# Editing a minibinder against a Catenibacterium acetyltransferase

Target, an acetyltransferase from Catenibacterium: MNDTKSDMISGELYQPFSKELYNDRLYCKSLCHELNNLSPLKRDDINLILDKLLNEWNEAFIEQPFHCTYGYNISLGKNFYSKDNLFIDDSGIVSISDNVTIGYNVTILTSVTPTSSQDRAKGLESTLPVRIYEGVCIGSNTVIYPGVKINRESIIELGSVVKDDIPPFVIAGGNPCRVISAIDDKDLMRK

Starting binder: MRRRTRGERREDERRAEELFPRIRELARWAYAYFQPLAPEDERALDDFKRRLENADDKSLEAFKRFYRELLRILQRLEDRARQ

The predicted pose of the binder on its target:
């Protein structure tokens, strides 16, 4: 017996093409379409769509266009800001804490392709959650892999592919994304 | 060369005091995340922790030294994890 939504978010193998999940994705796409066709000046209308779309958000400012897979597995902390073309695959849970900033064309993924060809033939998938902690800054054109935790106050350089967890208070970058340096306070780190 | 005033030295001490907990948090994170640790890495982190806790010098210069050292340890841990 399958509780399909429970399996999806718990990381168990699940069927994404169940009627319920398929309709959920269509609904999400319709909300994203409506959102992305609104003038950015119609902030109240945008916020009404975000209330229908996201699990939780607080004073977020999301530049258009924005896309996600389900919407209801996304929780945003206070003062979230993202630039154009953010995509969040929230088949798994995506939790973003306070004061996170995201650049242009960032992709956050949670879907995992099974290595078993038999499972793939059945269309089965699994998920790993993504967590982005307080004060993280994510540079433009970054891809974040399923299961990644980006720890607080760290900066991800533009163009990164984040395949593994990132420690707090660092600057990291590249493909694969690796620690480059400590975060410099310009006044503290002079000389 | 410009000398720092008494007010600037006190502000630097406040900044350093705020920053030393970040080094401790980062070290604790690394110790937990990279388990199981090679014996030399465990010794390096233990020695780093001991020296940090016993440091008399809380200046910004001391902070920079500790932070750079910890980053070198982290980069080595990342390198081993990718092999």
């Amino acid at each position: 017996m399958n509780d399909t939504k429970s399996d999806m978010i718990s990381g168990e193998l699940y069927q994404p093409f169940s009627k319920e999940l398929y309709n959920d994705r269509l609904y999400c796409k319709s909300l994203c379409h409506e959102l992305n066709n609104l003038s950015p000046l119609k902030r109240d209308d945008i916020n009404l769509i975000l209330d229908k779309l996201l699990n939780e958000w607080n004073e977020a400012f999301i530049e258009q266009p924005f896309h996600c897979t389900y919407g209801y597995n996304i929780s945003l902390g206070k003062n979230f800001y993202s630039k154009d073309n953010l995509f969040i695959d929230d088949s798994g849970i995506v939790s973003i804490s306070d004061n996170v900033t995201i650049g242009y064309n960032v992709t956050i993924l949670t879907s995992v392709t099974p290595t078993s060809s038999q499972d793939r033939a059945k269309g089965l998938e699994s998920t790993l959650p993504v967590r982005i902690y307080e004060g993280v800054c994510i540079g433009s054109n970054t891809v974040i892999y399923p299961g990644v935790k980006i720890n607080r106050e760290s900066i991800i350089e533009l163009g990164s592919v984040v395949k593994d967890d990132i420690p707090p208070f660092v600057i990291a970058g590249g493909n694969p994304c690796r620690v480059i340096s400590a975060i410099d306070d310009k006044d503290l780190m002079r000389k | 060369m410009r000398r720092r005033t008494r007010g600037e030295r006190r502000e630097d001490e406040r900044r350093a005091e705020e920053l030393f907990p970040r080094i401790r948090e980062l070290a604790r994170w690394a110790y937990a995340y990279f388990q199981p640790l090679a014996p030399e890495d465990e010794r390096a982190l233990d020695d780093f922790k001991r020296r940090l806790e016993n440091a008399d010098d809380k200046s910004l210069e001391a902070f920079k030294r500790f932070y750079r050292e910890l980053l070198r340890i982290l980069q080595r841990l990342e390198d081993r994890a990718r092999q």

All structures and binding effects described here were computed, not measured.

## Design 1: L19I/R22E/L26H

The predicted consequence of L19I/R22E/L26H was weaker binding, so the starting binder remained the current lead. On its first helix, L19 had rested against target L188, R22 against target F169, and L26 against target P167, P168 and V170. The variant could not be placed reliably; polar histidine may suit that nonpolar patch poorly.

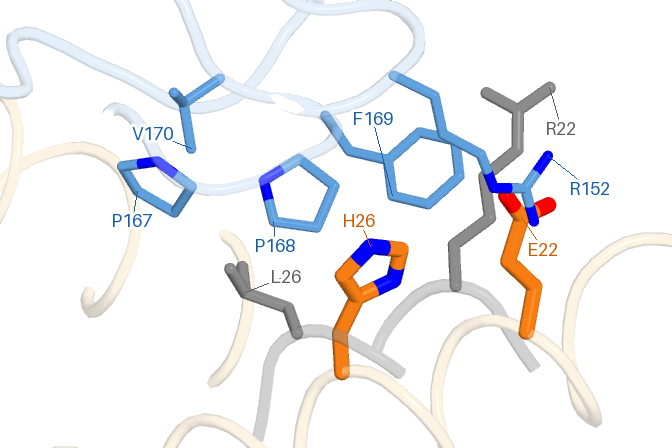
L26H and R22E overlaid on the earlier pose near target R152 and P167–V170, with old side chains gray, new ones orange and target residues blue. Throughout, dashed lines are the polar contacts of just the one model drawn; a bond that most other predictions lack is treated as absent in the text.

## Design 2: E25M/W29F/R82M

With E25M/W29F/R82M in place, the modelled target was engaged less well than by the current lead. Binder E25 and R82 had formed salt bridges with target R152 and D164, while binder W29 covered target N151 and I166–P168. No dependable pose emerged, but methionine cannot form salt bridges, and phenylalanine offers less surface than tryptophan.

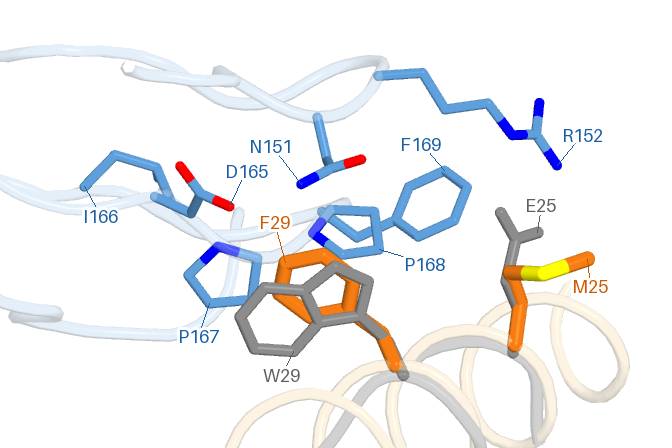
W29F and E25M overlaid on the earlier pose near target N151, R152 and D165–F169.

## Design 3: E25T/K64T

Applied to the current lead, E25T/K64T was predicted to harm binding. Binder K64, on the third helix, had hydrogen-bonded to the backbone of target L188 and R190. The new contacts were uncertain, but short, neutral threonines probably replaced neither those bonds nor the charge pairing with target R152.

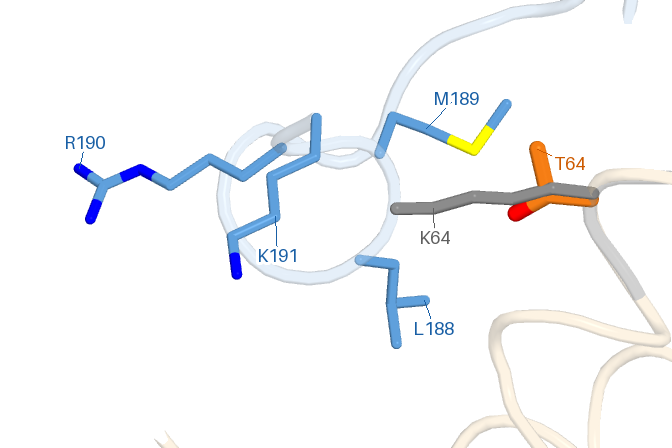
K64T overlaid on the earlier pose near target L188–K191.

## Design 4: W29Y/K64M

With W29Y/K64M, the binder was predicted to underperform the current lead. Its placement was unresolved. Tyrosine may cover target P167 and P168 less fully than tryptophan, and methionine cannot donate lysine's hydrogen bonds.

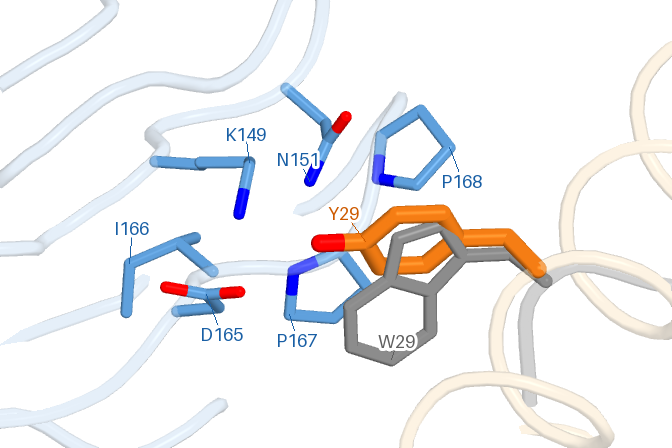
W29Y overlaid on the earlier pose near target N151 and D165–P168.

## Design 5: R15V/Y33R

Carrying R15V/Y33R, the binder had poorer predicted binding than the current lead. Binder R15 had formed a salt bridge with target D187, and binder Y33 had lain against target D165. Arginine beside an aspartate looks attractive, but no reliable pose supported that pairing, and valine removed the charge at position 15.

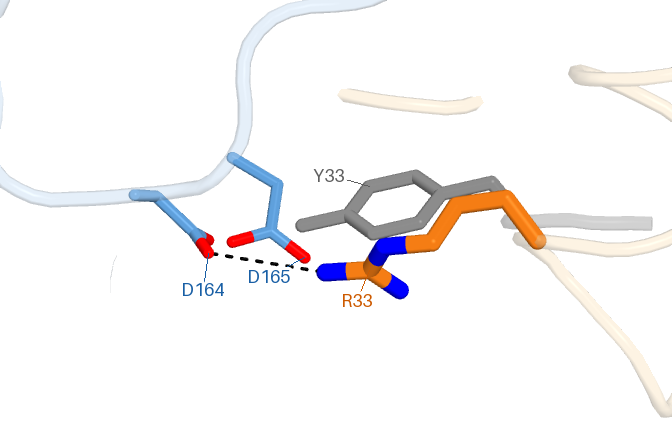
Y33R beside target D164 and D165.

## Design 6: R15K/E25L

R15K/E25L resulted in weaker computed binding. The variant had no well-defined position on the target. Since lysine kept the positive charge at binder position 15, losing the acidic partner of target R152 seemed the likelier cause, though neither edit was tested alone.

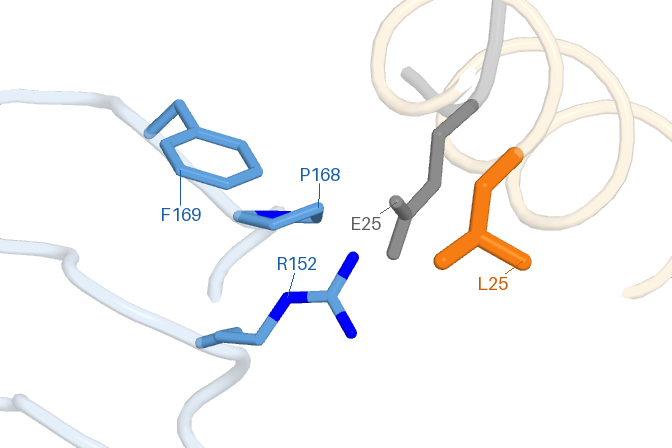
E25L beside target R152, P168 and F169.

## Design 7: Y33K/Y67R

With Y33K/Y67R, predicted engagement of the target fell below that of the current lead. Binder Y67 had touched target A182 and hydrogen-bonded to the backbone of F169. The new geometry was uncertain; flexible, charged chains may have been poor substitutes for the rings there and beside target D165.

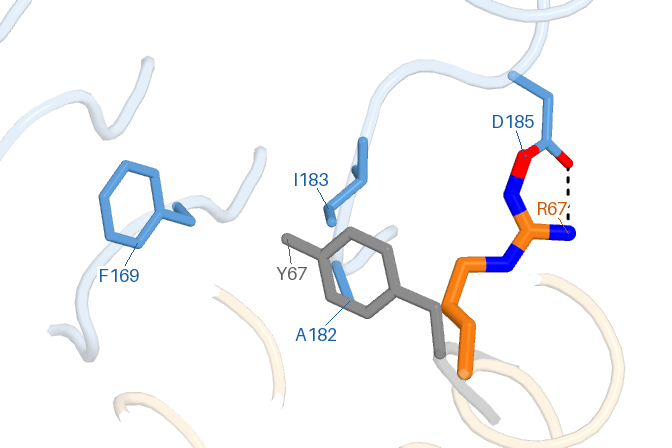
Y67R beside target F169, A182, I183 and D185.

## Design 8: R22W/Y33R/Q75L

R22W/Y33R/Q75L was predicted to be detrimental to binding. Binder Q75 had hydrogen-bonded to the backbone of target I180, which a leucine side chain cannot do. The binder residues facing target F169 and D165 also changed, and without a trustworthy pose the cause stayed open.

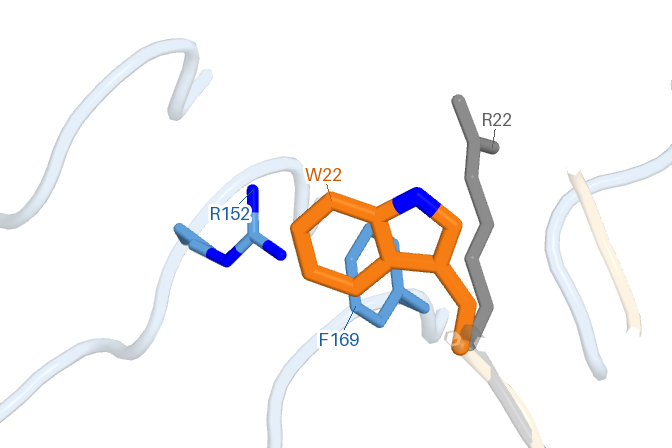
R22W overlaid on the earlier pose near target R152 and F169.

## Design 9: L60I/R82M

With L60I/R82M, the binder was predicted to roughly match the current lead, and the edits were not kept. Binder I60 reached target L188, where leucine had made no steady contact. Binder M82 still leaned on target R178 but lost arginine's salt bridge to D164, backbone bond to C177 and contact with P176. The added packing, or relief of repulsion from target R178, may have offset those losses.

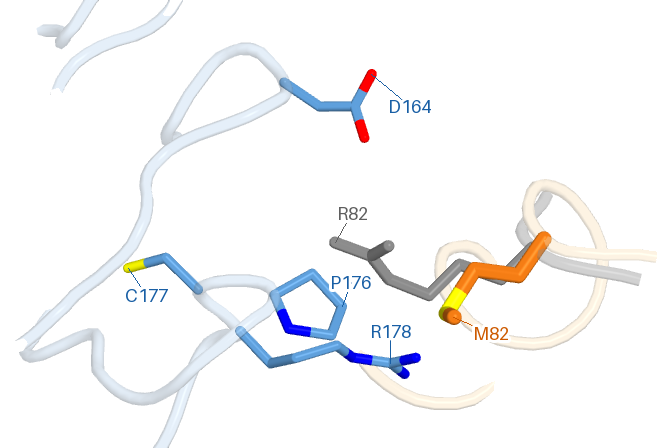
R82M beside target D164 and P176–R178.

## Design 10: L26F/K64Q

Carrying L26F/K64Q, the binder was impaired in predicted binding relative to the current lead. No convincing complex emerged. Phenylalanine may have crowded target P167, P168 and V170, while the shorter glutamine may have missed the target backbone that lysine reached.

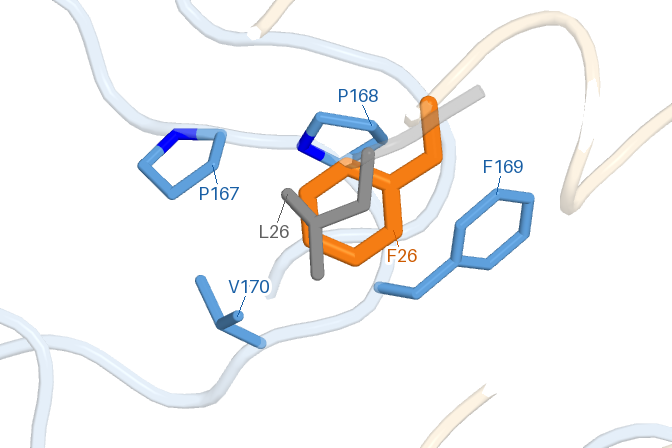
L26F beside target P167–V170.

## Design 11: R22K/R28E/L74I

The predicted consequence of R22K/R28E/L74I was much stronger binding, and this design became the current lead. Binder K22 kept arginine's contact with target F169 and added a salt bridge to E153. Binder I74 just grazed target P167 and V179, and position 28 made no lasting contact before or after.

Unedited binder residues also gained hydrogen bonds, Y67 to the backbone of target I183 and Q75 to that of target V179. The helices may have seated better, but no single edit could be credited.

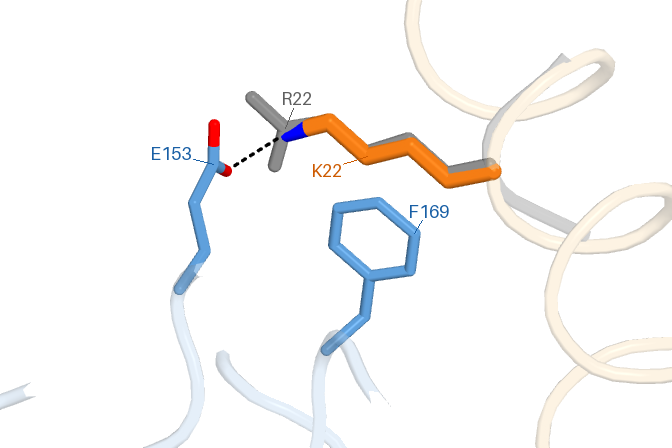
R22K beside target E153 and F169.

## Design 12: R68E/L71I

With R68E/L71I, the modelled target was engaged better than by the current lead, and both edits were carried forward. Binder I71 retained leucine's contacts with target S181 and A182 and added V170 and V179, suggesting that its branching fitted these valines better. Binder position 68 stayed out of steady contact, though its charge reversal may have contributed. Elsewhere, binder E18 and L19 gained contacts along target L188–R190, while binder R15 lost a salt bridge to target D185.

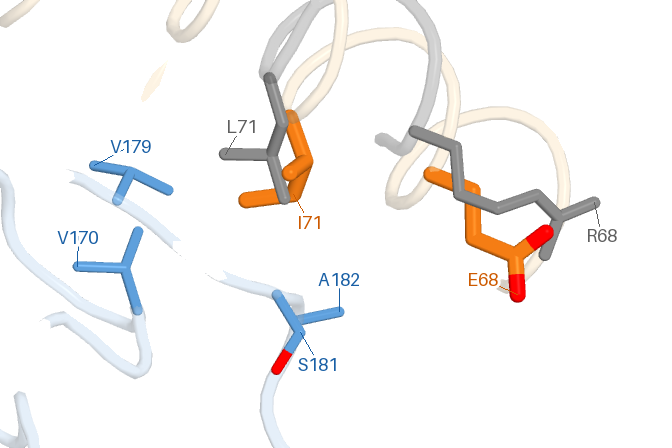
L71I and R68E with target V170, V179, S181 and A182.

## Design 13: K22M/W29I/Q75L

Applied to the current lead, K22M/W29I/Q75L was predicted to be highly detrimental to binding. The edits removed the charge facing target E153, the ring over target P167 and P168, and the amide bonding to the backbone of target V179 and I180. Any of these losses could have mattered, and the variant's placement was unclear.

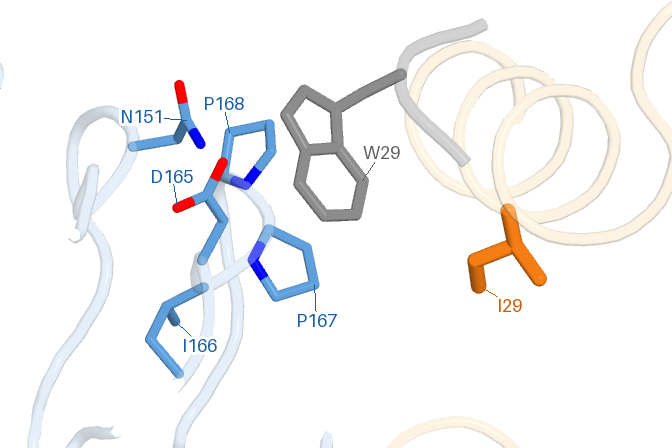
W29I overlaid on the earlier pose near target N151 and D165–P168.

## Design 14: D56P/E78D

With D56P/E78D, the binder was predicted to outbind the current lead, and replaced it. Binder E78 had contacted target R178 and bonded to the backbone of V179, whereas the shorter aspartate only brushed R178. Binder R82 gained a salt bridge to target D164, but binder E18 and L19 lost their recent contacts. These changes did not clearly explain the gain. Proline may have stiffened the binder loop at position 56, which had no stable target contact in either form.

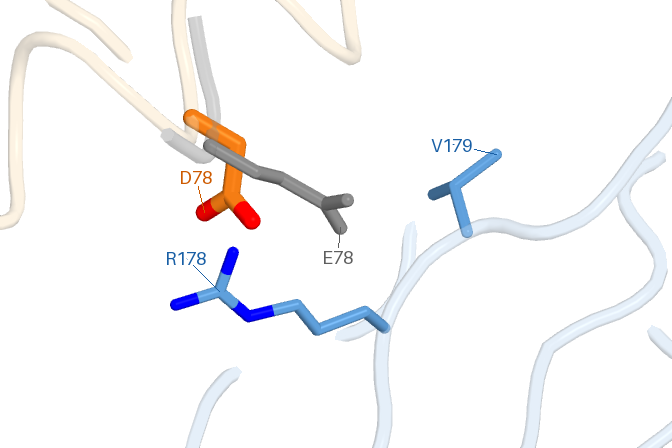
E78D beside target R178 and V179.

## Design 15: R14W/E25V/I71Q

Carrying R14W/E25V/I71Q, the binder fell far below the current lead in predicted binding. Binder R14 had no regular partner on the target, and the new contacts could not be assigned. Plausible costs were losing the salt bridge to target R152 and putting a polar amide against target V170 and V179.

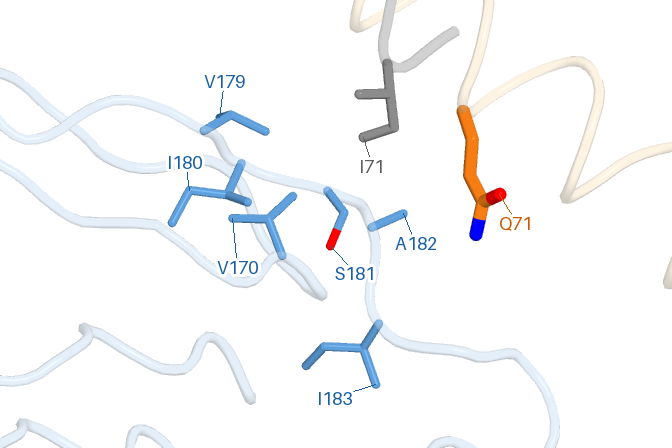
I71Q beside target V170 and V179–I183.

## Design 16: K22L/Q75L

K22L/Q75L greatly weakened computed binding. No reliable arrangement was found, but leucines could supply neither the salt bridge to target E153 nor the hydrogen bonds to target V179 and I180. At least one of these polar links probably mattered.

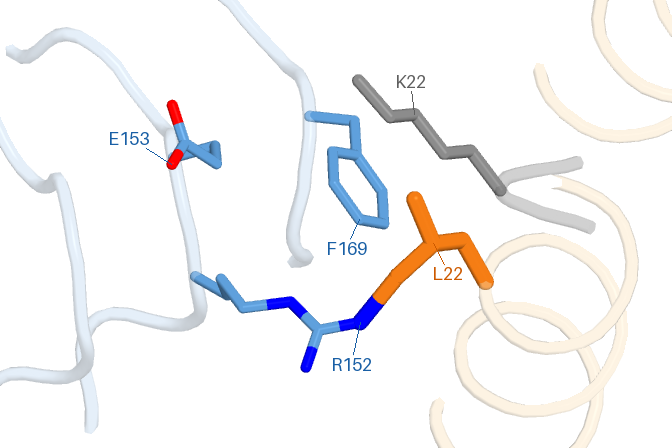
K22L beside target R152, E153 and F169.

## Design 17: R14L/L26F

With R14L/L26F, predicted engagement of the target was far worse than with the current lead. Binder L26 had nestled against target P168 and V170, whereas binder R14 had no persistent contact. Although the pose was unresolved, this and design 10 suggested that phenylalanine was too bulky here.

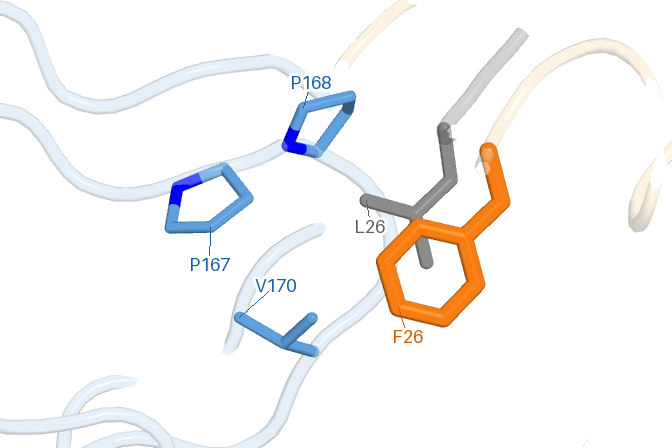
L26F overlaid on the earlier pose near target P167, P168 and V170.

## The final design: R22K/R28E/D56P/R68E/L71I/L74I/E78D

Design 14 ranked best overall, with a confidently modelled interface and far better predicted binding than the start.

Final binder: MRRRTRGERREDERRAEELFPKIRELAEWAYAYFQPLAPEDERALDDFKRRLENAPDKSLEAFKRFYEELIRIIQRLDDRARQ

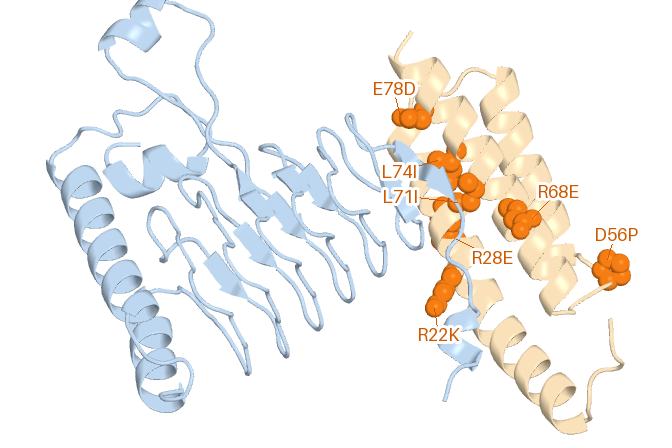
The final complex, with the target pale blue, the binder pale orange and side chains that differ from the start as orange spheres.

## What this target wants from a binder

Because edits always came in groups, preferences at single positions remain inferences. On the binder's first helix, the predictions favored complementary charges, with K22 facing target E153 and E25 facing target R152. Beside them, they favored compact, nonpolar L26 and broad, aromatic W29 over the target's I166–V170 loop, with Y33 against target D165.

On the binder's third helix, they favored Y67 and Q75 for hydrogen bonds to the target backbone, and branched, nonpolar I71 against target V170 and V179. Binder D79 and R82 paired with target R178 and D164, although methionine at 82 was tolerated alongside L60I.

The predictions disfavored designs that put nonpolar side chains at binder positions 22, 25 or 75, a ring at 26, a smaller residue at 29, a positive charge at 33 or 67, or a polar amide at 71. Every improved design combined conservative edits at the interface with a bolder edit outside it.